# Fitting a minibinder to an arabinose-binding domain

How can one small protein cover a surface where greasy side chains, aromatic rings and charged arginines lie side by side? It has to bury the nonpolar parts without leaving polar groups stranded. That problem is posed by a site, built mostly of strands, on a Streptomyces protein containing an alpha-L-arabinofuranosidase B arabinose-binding domain.

Target sequence: MPSPAASPTKGASDPKPAVVQRSVQSANYPDRYWHLSNGYVRLDAIGSGPEQREDSTFTLVKGLANSSCYSFLTSDGTYLRHRSFVLVKQRNDGSSLFQQDATFCARASYSGTVMLESVNYPGYFLRHERFQLKLERYEYSGQYRADSTFRLVEGLA

Starting binder, 66 residues: QDMTNEEIERRIKLLQSAKISENPKTLTAEELEEYRKEYPLGLSVPKDKNGNYEAYPSDDPAFKKQ

Predicted structure:
Amino acid sequence: MPSPAASPTKGASDPKPAVVQRSVQSANYPDRYWHLSNGYVRLDAIGSGPEQREDSTFTLVKGLANSSCYSFLTSDGTYLRHRSFVLVKQRNDGSSLFQQDATFCARASYSGTVMLESVNYPGYFLRHERFQLKLERYEYSGQYRADSTFRLVEGLA
Amino acid sequence: QDMTNEEIERRIKLLQSAKISENPKTLTAEELEEYRKEYPLGLSVPKDKNGNYEAYPSDDPAFKKQ
């Protein structure tokens, strides 16, 4: 394996790229975070176990379909995308549809928080319902606003 | 325009530190188009079935990204 003079290696080497890793905390359930579970994204309390901490930590990258928005890369190389209005993980298949489904635009909400709008469904935001993440058309209500408001915090992993 | 990891970090910090008005404005679809051009990081949401939107303006000059 070549020496990683200017690039990282996959081992325990100290050359680290400057990646943006975050967990996503619910504002109205502040003890709960986005948590990959069986290919879906739940809103769960996260303990000290390394697997659940890894499964609640995402890398934010330039949006696959819009460079002013973001995509959420998981530790196993998949992206979060909406599919049938549910948030799931899936490998990038290179299609324009996938890349649009995996791109979310962050909007400033209440102090210290964001809402995440789908790039291909304007007016639809990620929200939790029954502790599962879904994409839903905005409803003018305090409950929808509270359920769709999140903090991007230091990754728990 | 190119979003490096450093720029992603900067924008996240901006989004989560900006002062957001507690007094939203009601906008028509035409007004929303102009609002989004001037404040691309600002929140705007559909308000009713008549095509109106609610926007949360910010006096923070960093939200006037060009």

All structures and outcomes here come from computation, and none from experiment. Each mutant is built from and compared with the template, the best binder so far. Its replacements carry forward only if it becomes the new template.

## 1. Position 43

Binder Leu43 rests against target Arg107, Met115 and Phe125. How does binding shift, if at all, on changing leucine 43 to glutamine?

Predicted binding shifts sharply downward, and the mutant cannot be placed reliably. A polar amide probably suits this largely nonpolar patch poorly.

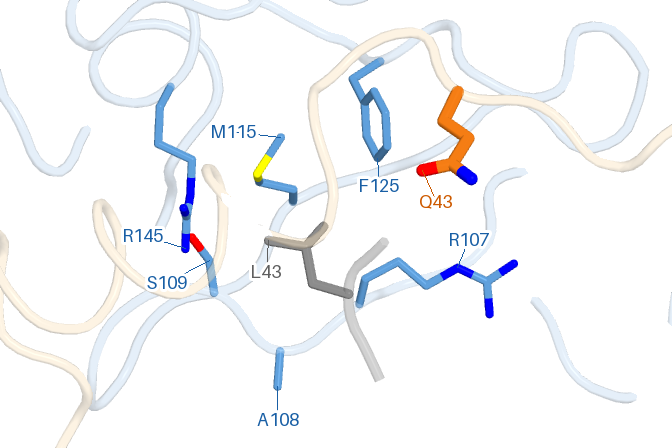
Leucine 43 (gray) to glutamine (orange), overlaid on the template's pose, with target Arg107, Met115 and Phe125 in blue. Throughout, dashed lines are the polar contacts of just the one model drawn; the text goes by what most predictions agree on, which may be fewer bonds.

## 2. Positions 63 and 64

Binder Phe63 touches target Ala108, while binder Lys64 has no lasting partner. Are phenylalanine 63 to proline and lysine 64 to arginine likely to reinforce the interaction?

No, they are predicted to undermine it. Neither new residue holds onto the target. Losing the ring's contact may matter, though the replacements are not separated.

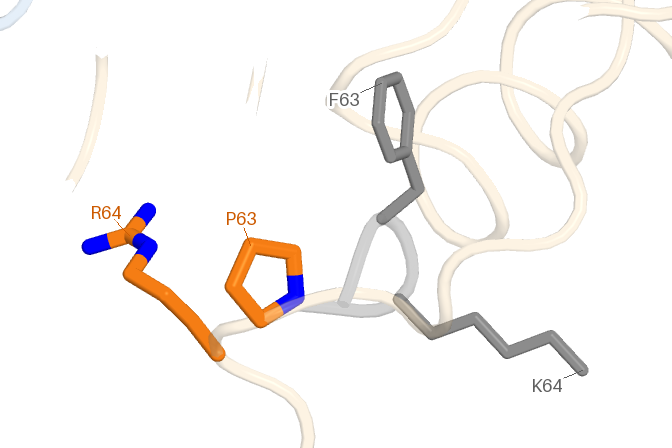
Phenylalanine 63 to proline and lysine 64 to arginine, with the template overlaid on the new pose.

## 3. Position 45

Binder Val45 lies against target Phe125 and Tyr138. Does binding survive valine 45 to threonine intact?

Yes, and it is predicted to improve, making this the template. Thr45 leaves target Phe125, keeps Tyr138 and hydrogen-bonds to Tyr140, which binder Pro46 and Asp48 now also reach. Adding a hydroxyl within valine's branched shape plausibly anchors the loop.

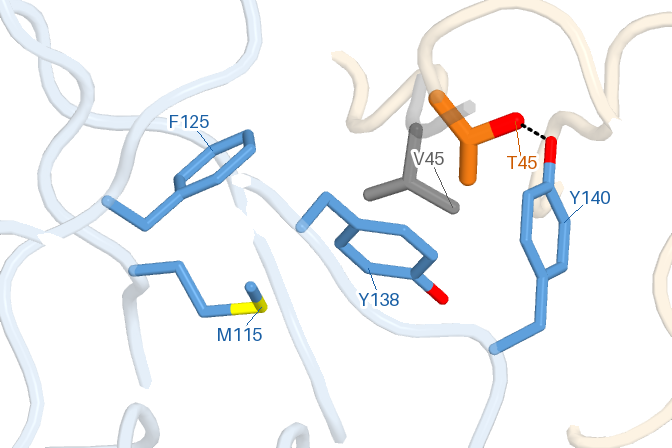
Valine 45 to threonine, with target Phe125, Tyr138 and Tyr140.

## 4. Positions 41 and 42

Binder Leu41 pairs backbones with target Ala108, and binder Gly42 grazes target Arg107. Do leucine 41 to phenylalanine and glycine 42 to alanine improve affinity?

No, predicted affinity drops. Both contacts persist, leaving the decline unexplained.

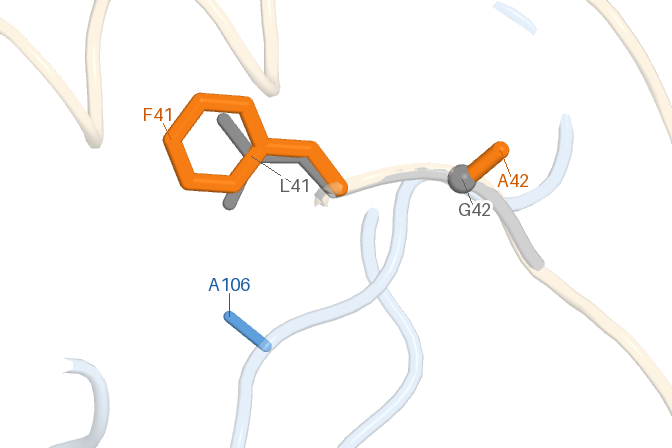
Leucine 41 to phenylalanine and glycine 42 to alanine, with target Ala106.

## 5. Position 46

Binder Pro46 touches target Gly123 and Tyr138, and its backbone hydrogen-bonds to Tyr140. Is it true that proline 46 to glutamate binds less well than the template?

True, far less well in the prediction. Glu46 retains only target Tyr138, and binder Thr45 also lets go of target Tyr140. Proline's rigid ring may hold this loop in shape.

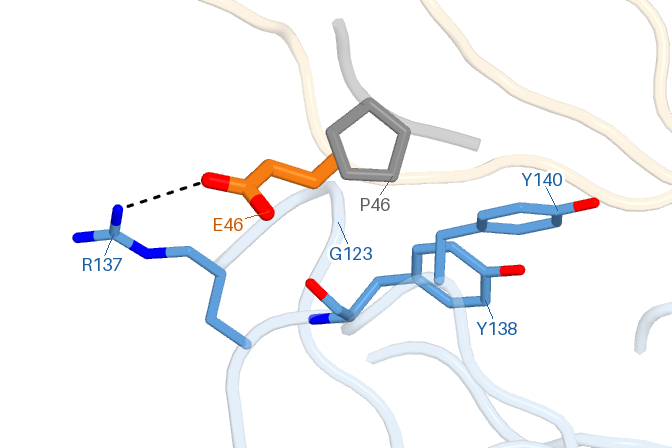
Proline 46 to glutamate, with target Gly123, Tyr138 and Tyr140.

## 6. Position 42

Binder Gly42 only brushes target Arg107. How would glycine 42 to alanine alone change engagement?

It greatly weakens modelled engagement. The light touch remains, but binder Tyr56 loses its hydrogen bond to target Arg145. The loop may need glycine's backbone freedom. Since mutant 4 suffers less, Phe41 may partly compensate there.

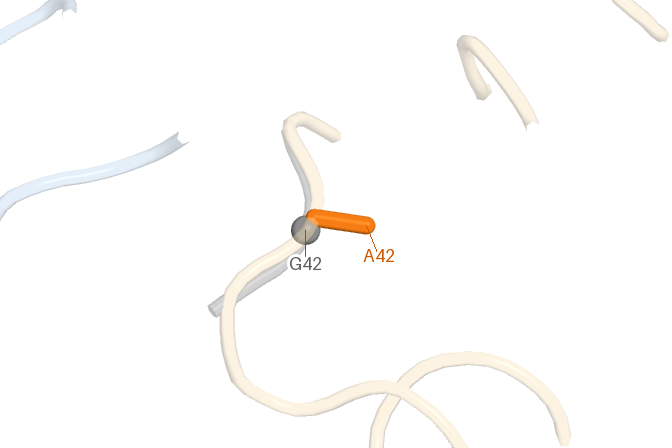
Glycine 42 to alanine, with no target residue near enough to draw.

## 7. Positions 9 and 42

Binder Glu9, in the first helix, forms a salt bridge with target Arg22, while binder Gly42 skims target Arg107. Which way does binding move with glutamate 9 to aspartate and glycine 42 to aspartate?

Computed binding moves steeply downward, with no dependable pose. A shorter acid may struggle to reach the arginine, though losing glycine could suffice.

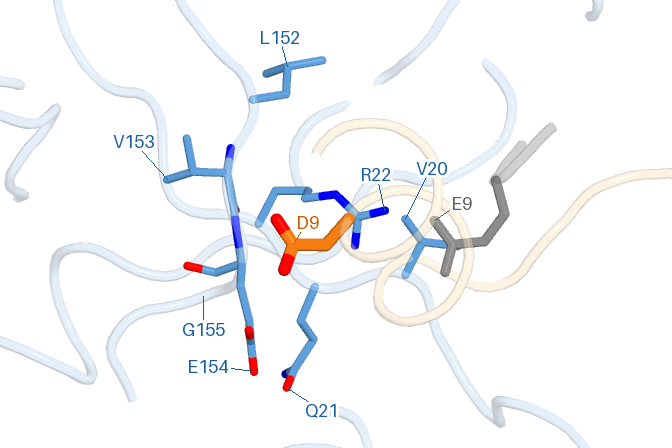
Glutamate 9 to aspartate, overlaid on the template's pose, with target Val20 and Arg22.

## 8. Position 19

Binder Lys19, in a loop, hardly meets target Ser111. Is lysine 19 to proline likely to reinforce the interaction?

No, it is expected to undermine it severely. Pro19 still grazes that serine, but binder Ile20 loses its backbone hydrogen bond to it, and binder Tyr56 its bond to target Arg145. Proline may distort the loop in this template.

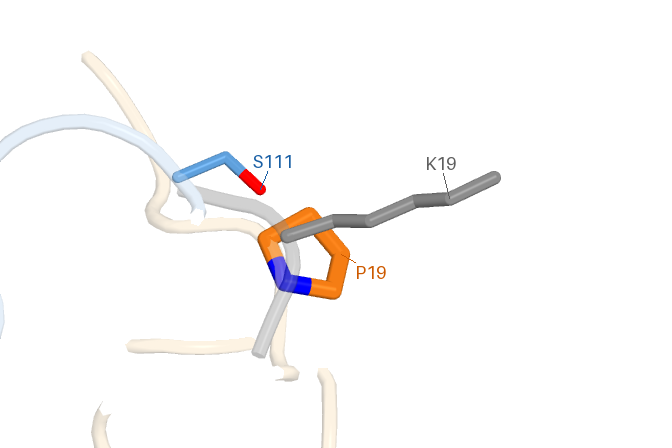
Lysine 19 to proline, with target Ser111.

## 9. Positions 11 and 48

Binder Arg11 hydrogen-bonds to the backbone of target Ser68, and binder Asp48 leans on target Tyr140. Does binding withstand arginine 11 to glutamate and aspartate 48 to asparagine?

Yes, predicted binding improves, and both join the template. Glu11 hydrogen-bonds to target Tyr70, while Asn48 adds a backbone hydrogen bond to target Tyr140. Either bond could account for the gain.

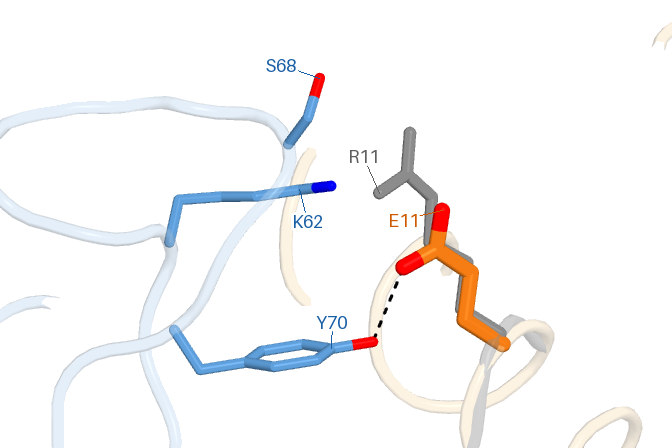
Arginine 11 to glutamate, with target Lys62, Ser68 and Tyr70.

## 10. Positions 9 and 19

Binder Glu9 pairs with target Arg22, and binder Lys19 brushes target Ser111. Do glutamate 9 to proline and lysine 19 to glutamate raise affinity?

No, computed affinity plunges. Pro9 touches target Val20 but forms no salt bridge, Glu19 finds no steady partner, and binder Ile20 loses contacts with target Tyr110 and Ser111. Proline may also strain the helix.

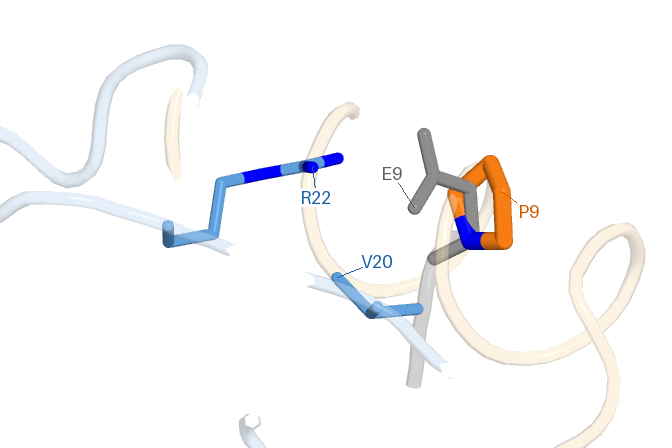
Glutamate 9 to proline, with target Val20 and Arg22.

## 11. Positions 16 and 56

Binder Gln16 hydrogen-bonds to the backbone of target Leu152, while binder Tyr56 rests on and hydrogen-bonds to target Arg145. Is it true that glutamine 16 to asparagine with tyrosine 56 to aspartate binds less well?

True, predicted binding is far weaker, and no trustworthy arrangement emerges. Either shorter side chain might fail to reach its partner.

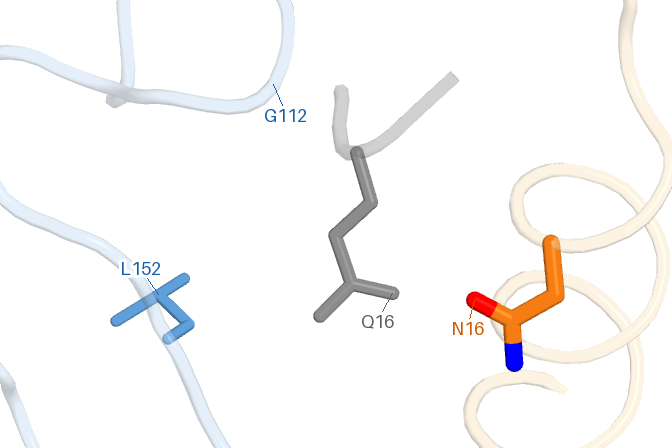
Glutamine 16 to asparagine, overlaid on the template's pose, with target Gly112 and Leu152.

## 12. Positions 19 and 55

Binder Lys19 skims target Ser111, while binder Ala55, in a strand, makes no lasting target contact. How would lysine 19 to proline and alanine 55 to isoleucine change engagement?

They strengthen modelled engagement, and both enter the template. Neither gains contacts itself, but binder Glu9 now touches target Val20, and binder Leu15 regains target Ala106 and Arg107. Binder Tyr56 loses its hydrogen bond, so that bond seems dispensable. The contrast with mutant 8 suggests that proline's effect depends on Ile55 or on the replacements from mutant 9.

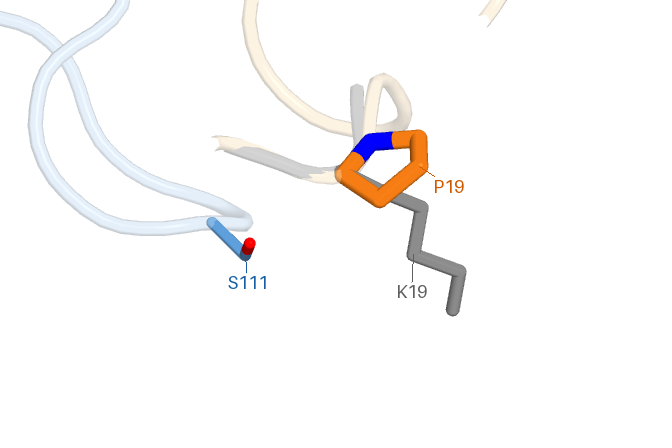
Lysine 19 to proline, with target Ser111.

## 13. Positions 43 and 63

Binder Leu43 sits on target Arg107, Met115 and Phe125, and binder Phe63 on target Ala108. How does binding shift with leucine 43 to tryptophan and phenylalanine 63 to aspartate?

It shifts far downward in the prediction. Trp43 keeps leucine's partners and hydrogen-bonds to the backbone of target Ala108, but Asp63 disengages, and binder Leu15 and Pro40 lose contacts with target Arg107. Crowding or the missing phenyl ring could be responsible.

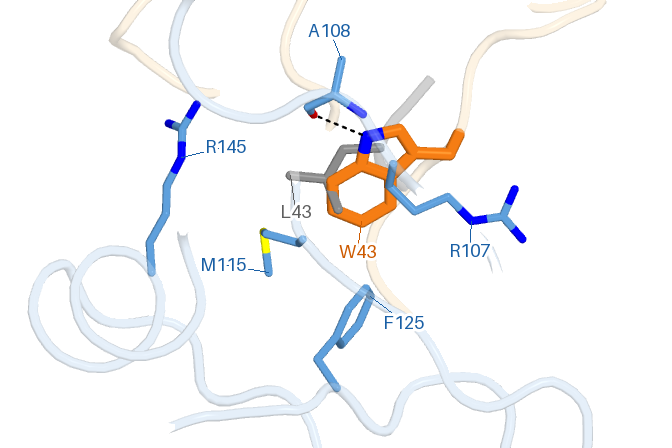
Leucine 43 to tryptophan, with target Arg107, Ala108, Met115 and Phe125.

## 14. Positions 11 and 12

Binder Glu11 hydrogen-bonds to target Tyr70, and binder Ile12 touches target Leu152. Should glutamate 11 to isoleucine and isoleucine 12 to leucine reinforce the interaction?

No, they are predicted to undermine it badly, leaving the pose uncertain. Isoleucine's side chain cannot hydrogen-bond, and leucine's different branching may fit less well.

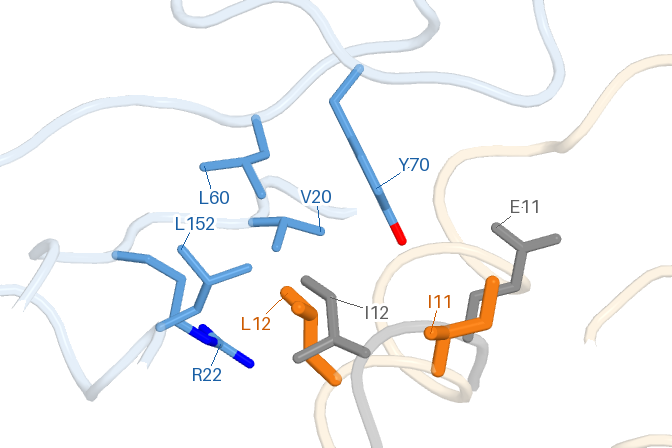
Glutamate 11 to isoleucine and isoleucine 12 to leucine, with target Leu60, Tyr70 and Leu152.

## 15. Positions 41 and 56

Binder Leu41 pairs backbones with target Ala108, and binder Tyr56 lies on target Arg145. Does binding survive leucine 41 to glutamate and tyrosine 56 to tryptophan intact?

No, computed binding weakens greatly, and no reliable placement is found. The added charge or the larger ring might be at fault.

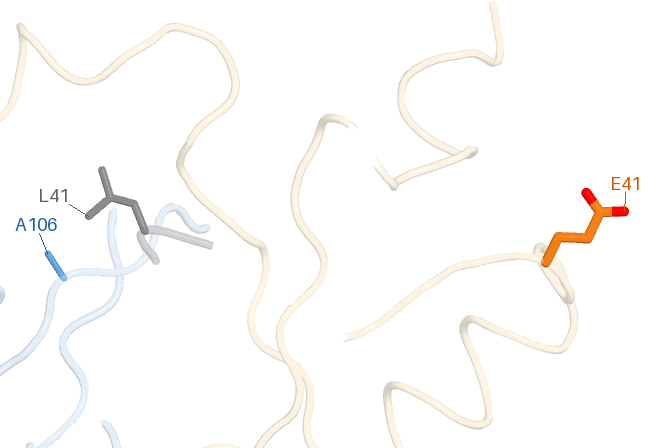
Leucine 41 to glutamate, overlaid on the template's pose, with target Ala106.

## 16. Positions 15 and 43

Binder Leu15 covers target Ala106, Arg107, Ala108 and Val114, while binder Leu43 meets target Arg107, Met115 and Phe125. Do leucine 15 to valine and leucine 43 to isoleucine improve affinity?

No, predicted affinity drops sharply. Val15 keeps its partners, Ile43 trades target Arg107 for Tyr138, and binder Ile20 slips off target Tyr110 and Ser111. Branching nearer the backbone may alter how the binder sits.

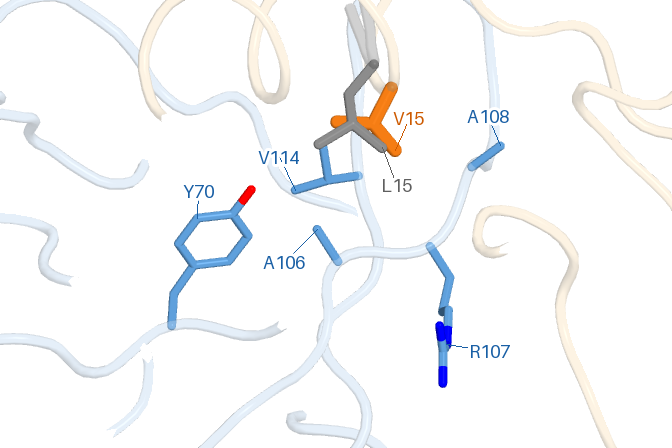
Leucine 15 to valine, with target Ala106, Arg107, Ala108 and Val114.

## What the target asks of a binder

The best design is mutant 12, predicted to bind far better than the start. It carries Glu11, Pro19, Thr45, Asn48 and Ile55.

Final sequence: QDMTNEEIEREIKLLQSAPISENPKTLTAEELEEYRKEYPLGLSTPKNKNGNYEIYPSDDPAFKKQ

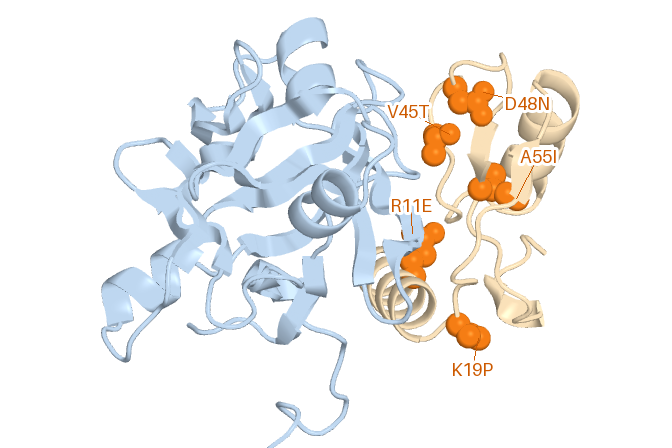
The final complex, with the target pale blue, the binder pale orange and replaced side chains as orange spheres.

The predictions favor a first helix whose nonpolar Ile8, Ile12 and Leu15 cover the target around Val20, Leu152 and Val114. Polar side chains flank them, with binder Glu9, Glu11 and Gln16 reaching target Arg22, Tyr70 and the Leu152 backbone, respectively.

In the binder's loops, they favor leucine at 43 against target Met115 and Phe125, and a small hydroxyl side chain at 45 followed by proline against target Tyr138 and Tyr140. Threonine at 45 is the only gain traced to a single replacement. Backbone hydrogen bonds from binder Ile20, Pro40, Leu41 and Asn48, and the rings of Tyr56 and Phe63, extend the interface.

The predictions disfavor glutamine at binder position 43, glutamate at 46 and giving up glycine at 42. Less certainly, because these replacements come in pairs, they also disfavor shortening the helix's contacting side chains or replacing the aromatic residues at 56 and 63.